# Changing a nanobody's interface with HypC

The nanobody covers a largely nonpolar surface of the hydrogenase assembly protein HypC, formed by its N-terminal loop, neighboring strands and a helical stretch near its C-terminus. All structures and binding effects here are predicted by computation rather than measured.

Target: MCLAVPMKVIEIDGNQAKVEMGGTMRTVGLDIIDPLPKVGDYVIVHAGFVINIIDEAEAQVILQDFQQMFGDDYEALI

Starting nanobody and first lead: QVQLQESGGGLVQAGGSLRLSCAASGTILIIDAAGWYRQAPGKERELVASITDGGITKYADSVKGRFTISRDNAKNTVYLQMNSLKPEDTAVYYCAVLALRSGSNPYIYRYWGQGTQVTVSS

Computed backbone of the complex, before any changes:
């Protein structure tokens, strides 16, 4: 499993979404989240499914914590 | 609530080894990332080693080749094996984790342990 960093929703297609962070894109399931996210939302993904929707400020705090722990190259670990 | 408990510190002669443990308990789905930090008296806390959920590691230059970070996901425990210890390694060692909490509003938080003293005598 990859790091569970916050990711931005860029596309929604039925029960799936494309999400992105640091140039990495993934397709994730929306089967267990209600209400559904919208394009532009930040989400937390676990085991291939969206499990929470968070705002941009919350996402940035989490990303800063990862950067502190792994340095400027942390995006390569996503 | 999530709690971290470090153990394994103590007094050891230079050249010796210690293994630190950091056990996480509470409402955790996964430890997404973990690190060991140290702080000597009068100095700023510094990152010693870090590890991702997938096992990718990073080390401070001062400990490369001597220290090994590892994790046991089934036990939610992170380890630091410290070999070839030097007096300069004397510090309080802290565990930190980025943990995905379980519950009705899952979220990623940073947690700190209380610290464990490592003293390396010459």
């Amino acid at each position: 499993m990859c790091l569970a960093v916050p990711m931005k929703v860029i596309e929604i297609d039925g029960n799936q979404a494309k999400v992105e962070m640091g140039g990495t894109m993934r397709t994730v399931g929306l089967d267990i989240i209600d209400p559904l996210p919208k394009v532009g939302d930040y989400v937390i993904v676990h085991a291939g499914f969206v499990i929470n929707i968070i705002d941009e400020a919350e996402a940035q705090v989490i990303l800063q914590d990862f950067q502190q722990m792994f340095g400027d190259d942390y995006e390569a670990l996503i | 609530q999530v709690q971290l408990q470090e153990s394994g510190g103590g007094l050891v002669q230079a050249g010796g080894s210690l293994r630190l443990s950091c056990a996480a308990s509470g409402t955790i789905l996964i430890i997404d990332a973990a690190g060991w930090y140290r702080q000597a008296p009068g100095k700023e806390r510094e990152l010693v080693a870090s590890i991702t959920d997938g096992g990718i590691t990073k080390y401070a230059d001062s400990v490369k080749g001597r220290f090994t970070i590892s994790r046991d996901n089934a036990k939610n425990t992170v380890y630091l094996q410290m070999n070839s210890l030097k007096p300069e390694d004397t510090a309080v060692y802290y565990c930190a984790v980025l943990a995905l909490r379980s519950g009705s509003n899952p979220y990623i938080y940073r947690y700190w342990g209380q610290g464990t003293q490592v003293t390396v005598s010459s």

Numbering runs sequentially along each chain. Target residues are marked HypC; all others are the nanobody's.

## 1. What does threonine in place of Ile56 do?

It is computed to be neutral and is not kept. Either side chain at this CDR2 position rests against HypC Leu77.

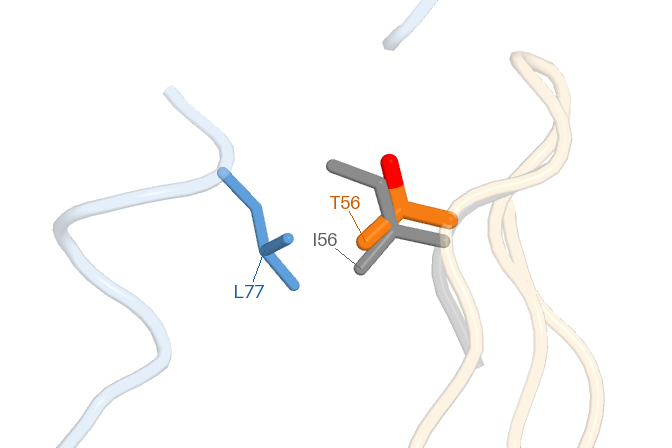
Threonine (orange) in place of Ile56 (gray), with HypC Leu77 (blue). Here and below, any dashes link polar atoms that lie close in one sampled model; the discussion ignores those that don't recur across predictions.

## 2. How does aspartate in place of Pro106 fare?

It is predicted to destabilize the complex and is dropped. This CDR3 position keeps its backbone hydrogen bond to HypC Asn52 but loses contact with HypC Ile51, which probably prefers proline's nonpolar ring. Neighboring Asn105 also loses its hydrogen bond.

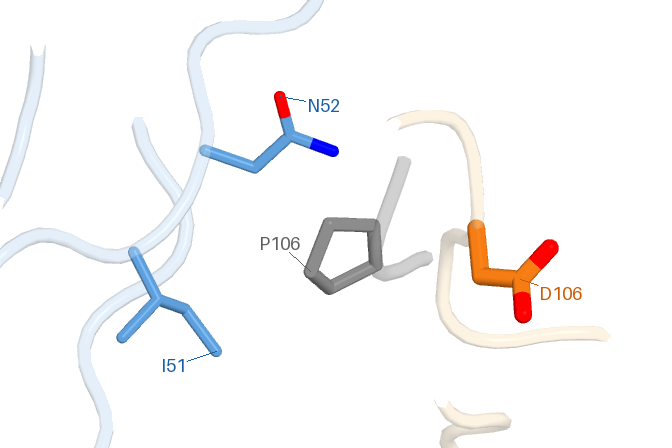
Aspartate in place of Pro106, with HypC Ile51 and Asn52.

## 3. What about proline in place of Ile30 and arginine in place of Ser50?

The pair is inferior by the score and is discarded. In the current lead, Ile30 touches HypC His46, while Ser50 hydrogen-bonds to the backbone of HypC Met69. The variant cannot be placed reliably, leaving the cause open.

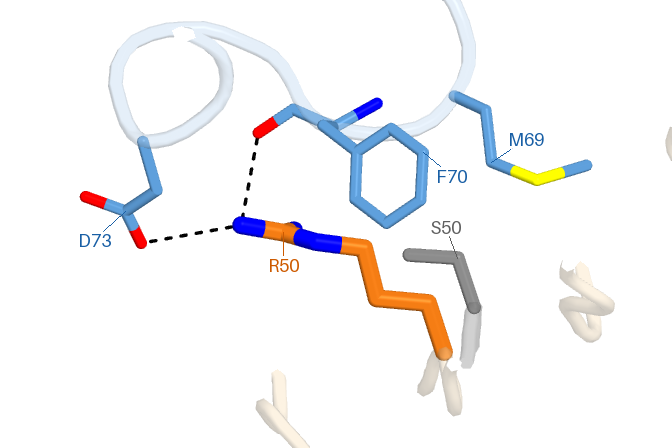
Arginine in place of Ser50, with HypC Met69, Phe70 and Asp73.

## 4. What follows from tyrosine in place of Ser50 and serine in place of Leu98?

The variant is predicted to bind far more weakly and is dropped. Both original residues meet HypC Met69. The new arrangement is uncertain, but crowding at 50 or lost nonpolar contact at 98 could contribute.

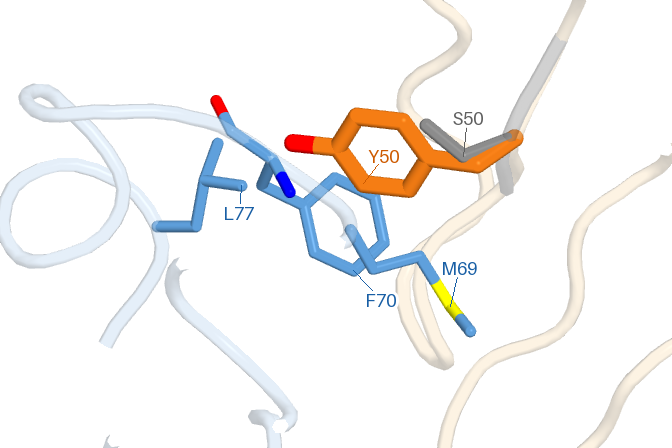
Tyrosine in place of Ser50, overlaid on the earlier pose, with HypC Met69, Phe70 and Leu77.

## 5. How do isoleucine in place of Asp32 and glutamate in place of Arg110 fare?

They are computed to be strongly unfavorable and are discarded. Asp32 hydrogen-bonds to the backbone of HypC Ala4, and Arg110 forms a salt bridge with HypC Asp65. Glutamate might repel that aspartate, though no dependable structure shows this.

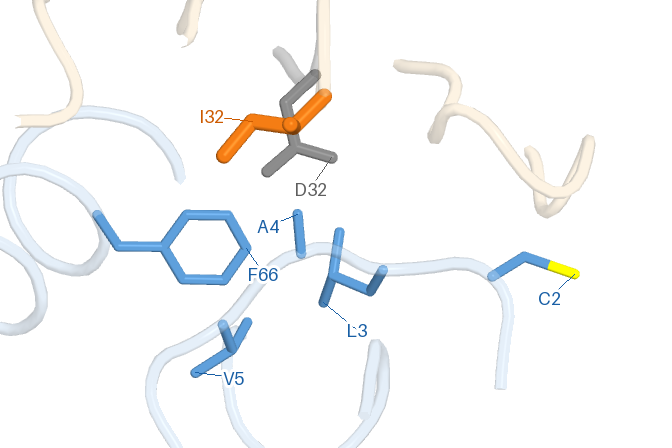
Isoleucine in place of Asp32, with HypC Leu3, Ala4 and Phe66.

## 6. What does isoleucine in place of Leu29 do?

It ties with the current lead, which stays. This CDR1 position goes from grazing HypC His46 to resting against it, without predicted benefit.

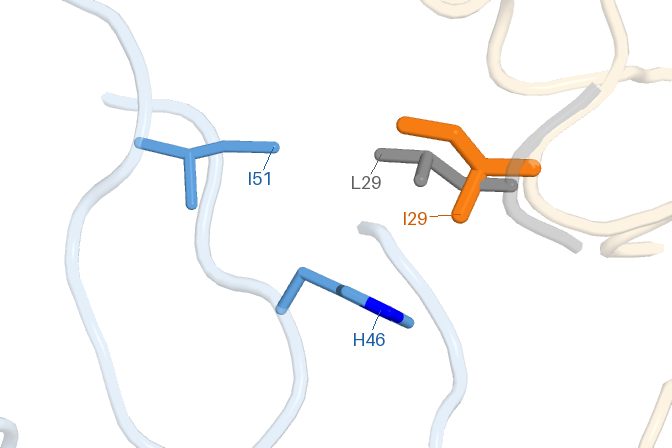
Isoleucine in place of Leu29, with HypC His46 and Ile51.

## 7. What about glutamine in place of Lys58?

Predicted binding is about the same, so lysine stays. Glutamine still touches HypC Phe70 but loses the hydrogen bond to its backbone, suggesting that this bond contributes little.

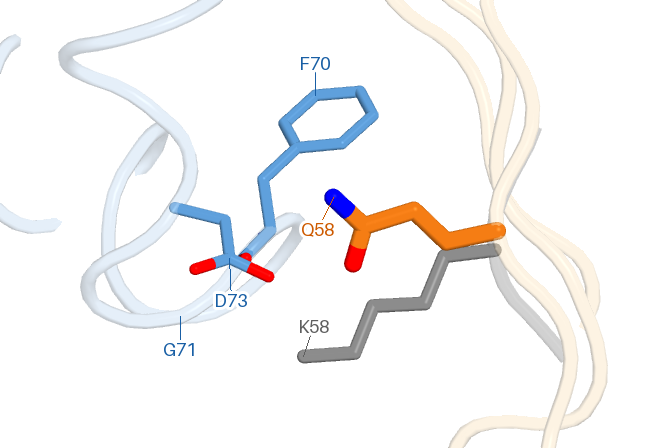
Glutamine in place of Lys58, with HypC Phe70, Gly71 and Asp73.

## 8. How does phenylalanine in place of Leu98 fare?

It is predicted to destabilize the complex and is dropped. This CDR3 position still meets HypC Asp65, Phe66 and Met69, but Leu47 and Ser50 lose their hold on that methionine. The larger ring may displace these contacts.

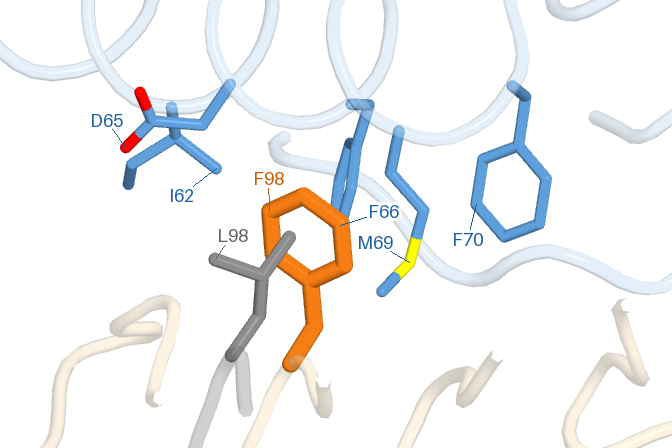
Phenylalanine in place of Leu98, with HypC Asp65, Phe66 and Met69.

## 9. What follows from threonine in place of the nanobody's Ile51?

The step is computed to be neutral, and the current lead stays. Either residue only brushes HypC Phe70. Elsewhere, Tyr107 gains a hydrogen bond to the backbone of HypC Glu58, while Ile30 leaves HypC His46.

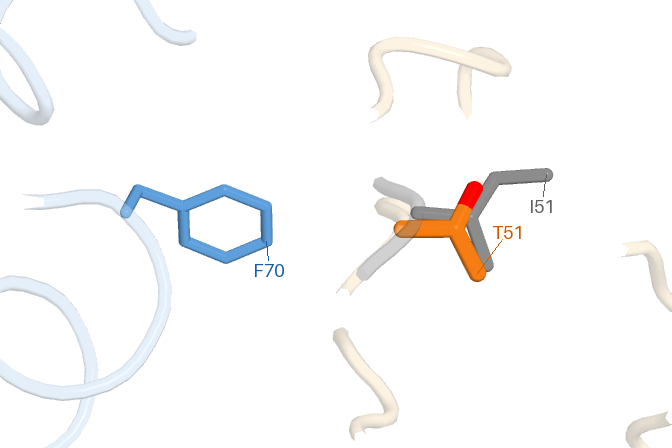
Threonine in place of Ile51, with HypC Phe70.

## 10. What about isoleucine in place of Asp32 and phenylalanine in place of Tyr107?

The pair is level by the score and is not kept. Ile32 touches HypC Ala4 without the hydrogen bond, and Phe107 preserves tyrosine's contacts with HypC Ile54, Glu58 and Ile62. Tolerance of Ile32 here points toward Glu110 as the problem in step 5.

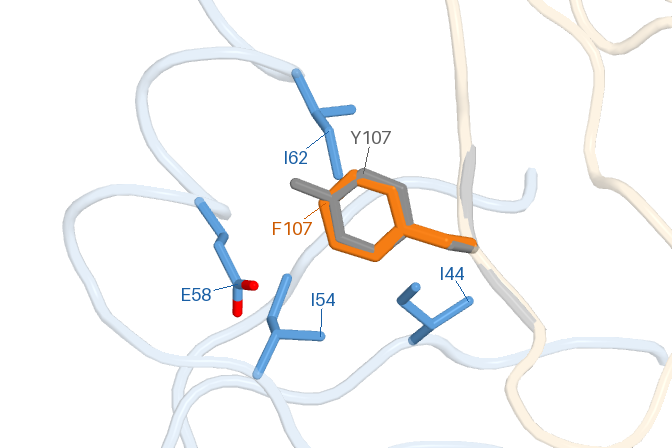
Phenylalanine in place of Tyr107, with HypC Ile54, Glu58 and Ile62.

## 11. What do isoleucine in place of Leu98 and proline in place of Asn105 do?

Together they are predicted to stabilize the complex, and both enter the current lead. Ile98 keeps leucine's partners, while Pro105 lies against HypC Asn52 instead of hydrogen-bonding to it. Tyr107 gains a hydrogen bond to HypC Glu58, and Leu100 and Ile108 gain contacts with HypC's N-terminal loop. CDR3 may be better seated, but neither change can be credited alone.

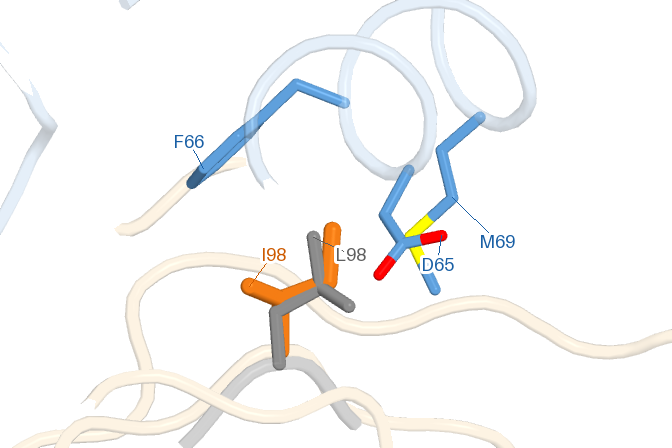
Isoleucine in place of Leu98, with HypC Asp65, Phe66 and Met69.

## 12. How do methionine in place of Val97 and tyrosine in place of Leu100 fare?

They are far inferior by the score and are dropped. Val97 scarcely reaches HypC Met69, whereas Leu100 sits among HypC Ala4, His46 and Ile51. Larger side chains may not fit, though the variant's placement is unreliable.

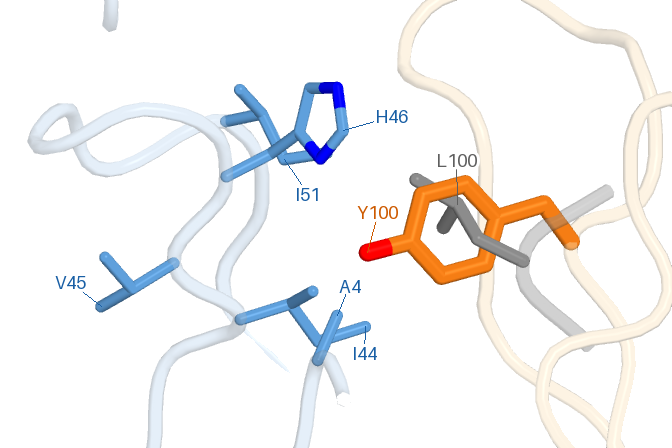
Tyrosine in place of Leu100, with HypC Ala4, His46 and Ile51.

## 13. What follows from arginine in place of Gly35 and valine in place of Ile98?

The pair is predicted to destabilize the complex greatly and is discarded. Gly35 skims HypC Met69, which Ile98 contacts directly. Without a trustworthy structure, crowding by arginine and reduced packing by valine both remain possible.

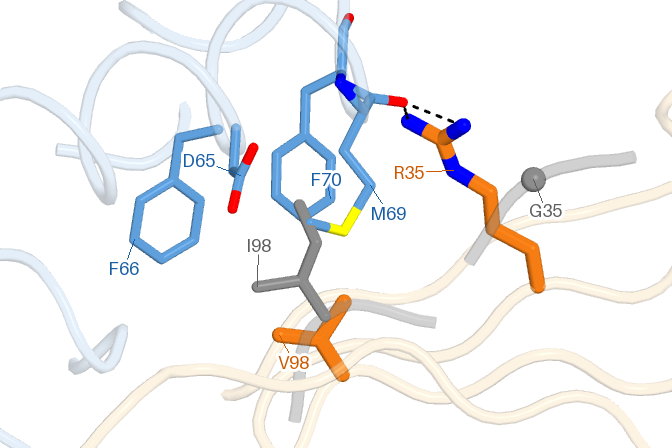
Valine in place of Ile98 and arginine in place of Gly35, with HypC Phe66 and Met69.

## 14. What about lysine in place of Arg110?

It is computed to be favorable and joins the current lead. This CDR3 residue still lies against HypC Asp65 and hydrogen-bonds to HypC Gln68, but the salt bridge disappears. The contacts do not explain the gain.

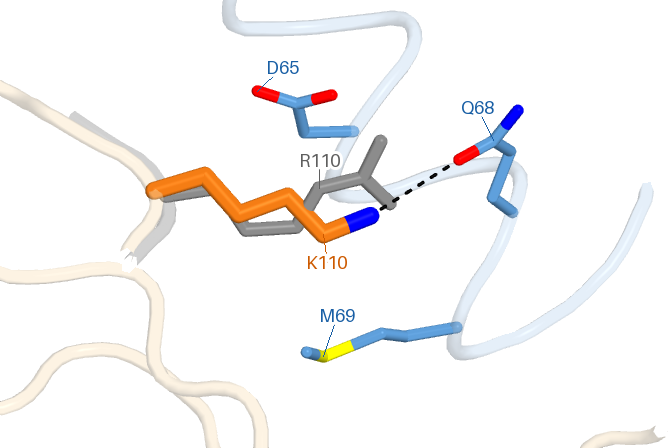
Lysine in place of Arg110, with HypC Asp65, Gln68 and Met69.

## 15. What do aspartate in place of Ile98 and phenylalanine in place of Tyr107 do?

The variant is predicted to bind far more weakly and is dropped. Its geometry is uncertain. Aspartate would bring negative charge beside HypC Asp65 and Phe66, while phenylalanine lacks the hydroxyl to bond with HypC Glu58; either could matter.

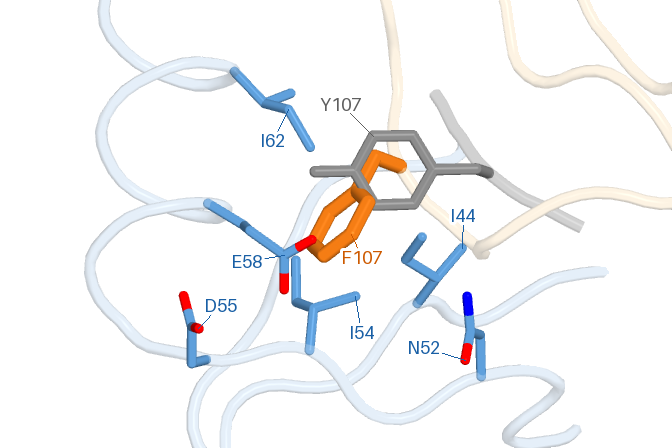
Phenylalanine in place of Tyr107, overlaid on the earlier pose, with HypC Ile54, Glu58 and Ile62.

## 16. How do asparagine in place of Asp32 and isoleucine in place of Leu100 fare?

The variant is predicted to bind more tightly and becomes the current lead. Asn32 leaves HypC Leu3 but still touches HypC Phe66 and hydrogen-bonds to the backbone of HypC Ala4. Ile100 trades HypC Ala4 and His46 for HypC Ile44, retaining HypC Ile51. Removing a charge or reshaping the packing could suit this nonpolar patch; the step does not separate them.

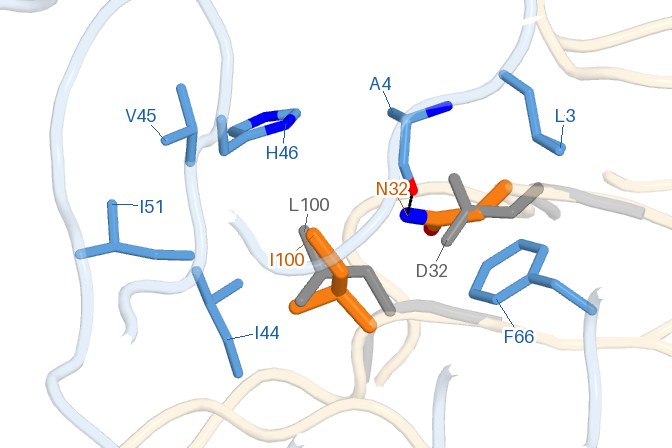
Asparagine in place of Asp32 and isoleucine in place of Leu100, with HypC Ala4, Ile44, Ile51 and Phe66.

## 17. What does phenylalanine in place of Tyr107 do alone?

It is computed to be strongly unfavorable, so tyrosine stays. The ring keeps its partners, but the hydrogen bond to HypC Glu58 vanishes and Ile100 loses HypC Ile44. The lead at step 10 lacked that bond, which may explain why the change is tolerated there.

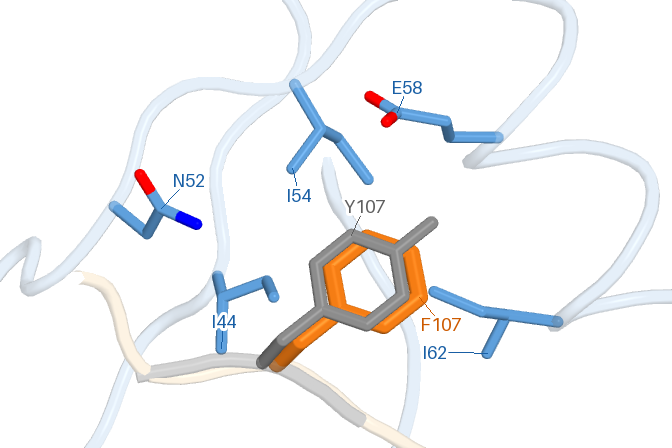
Phenylalanine in place of Tyr107, with HypC Ile44, Ile54, Glu58 and Ile62.

## What does HypC want from a binder?

The best design, from step 16, is far superior to the start by the score and has a confidently predicted interface. It carries Asn32, Ile98, Ile100, Pro105 and Lys110.

Final sequence: QVQLQESGGGLVQAGGSLRLSCAASGTILIINAAGWYRQAPGKERELVASITDGGITKYADSVKGRFTISRDNAKNTVYLQMNSLKPEDTAVYYCAVIAIRSGSPPYIYKYWGQGTQVTVSS

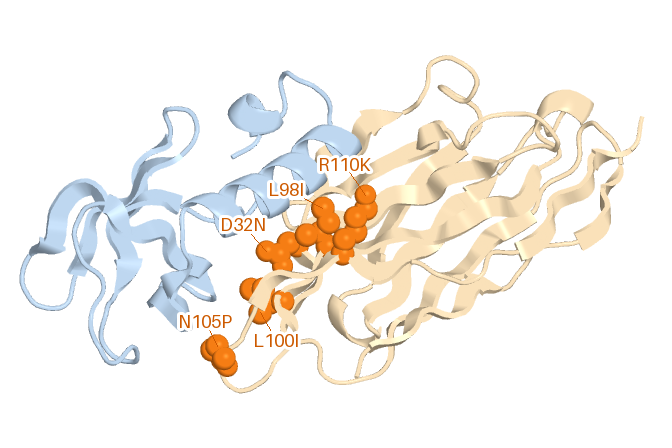
The final complex, with HypC pale blue, the nanobody pale orange and changed side chains as orange spheres.

The predictions favor a mostly nonpolar CDR3, with medium-sized aliphatic residues at 98 against HypC's helix and at 100 against its strands, alongside Pro105, Pro106 and the untested Ile108. They favor tyrosine at 107 once it bonds to HypC Glu58, and lysine over arginine at 110. Outside CDR3, the small polar Asn32 and Ser50 bond to HypC's backbone.

The predictions disfavor phenylalanine at 98, aspartate at 106 and removal of the bonded hydroxyl at 107. Less certainly, since the evidence comes from paired changes, they argue against bulky residues at 35, 50 and 100 and negative charge near HypC Asp65.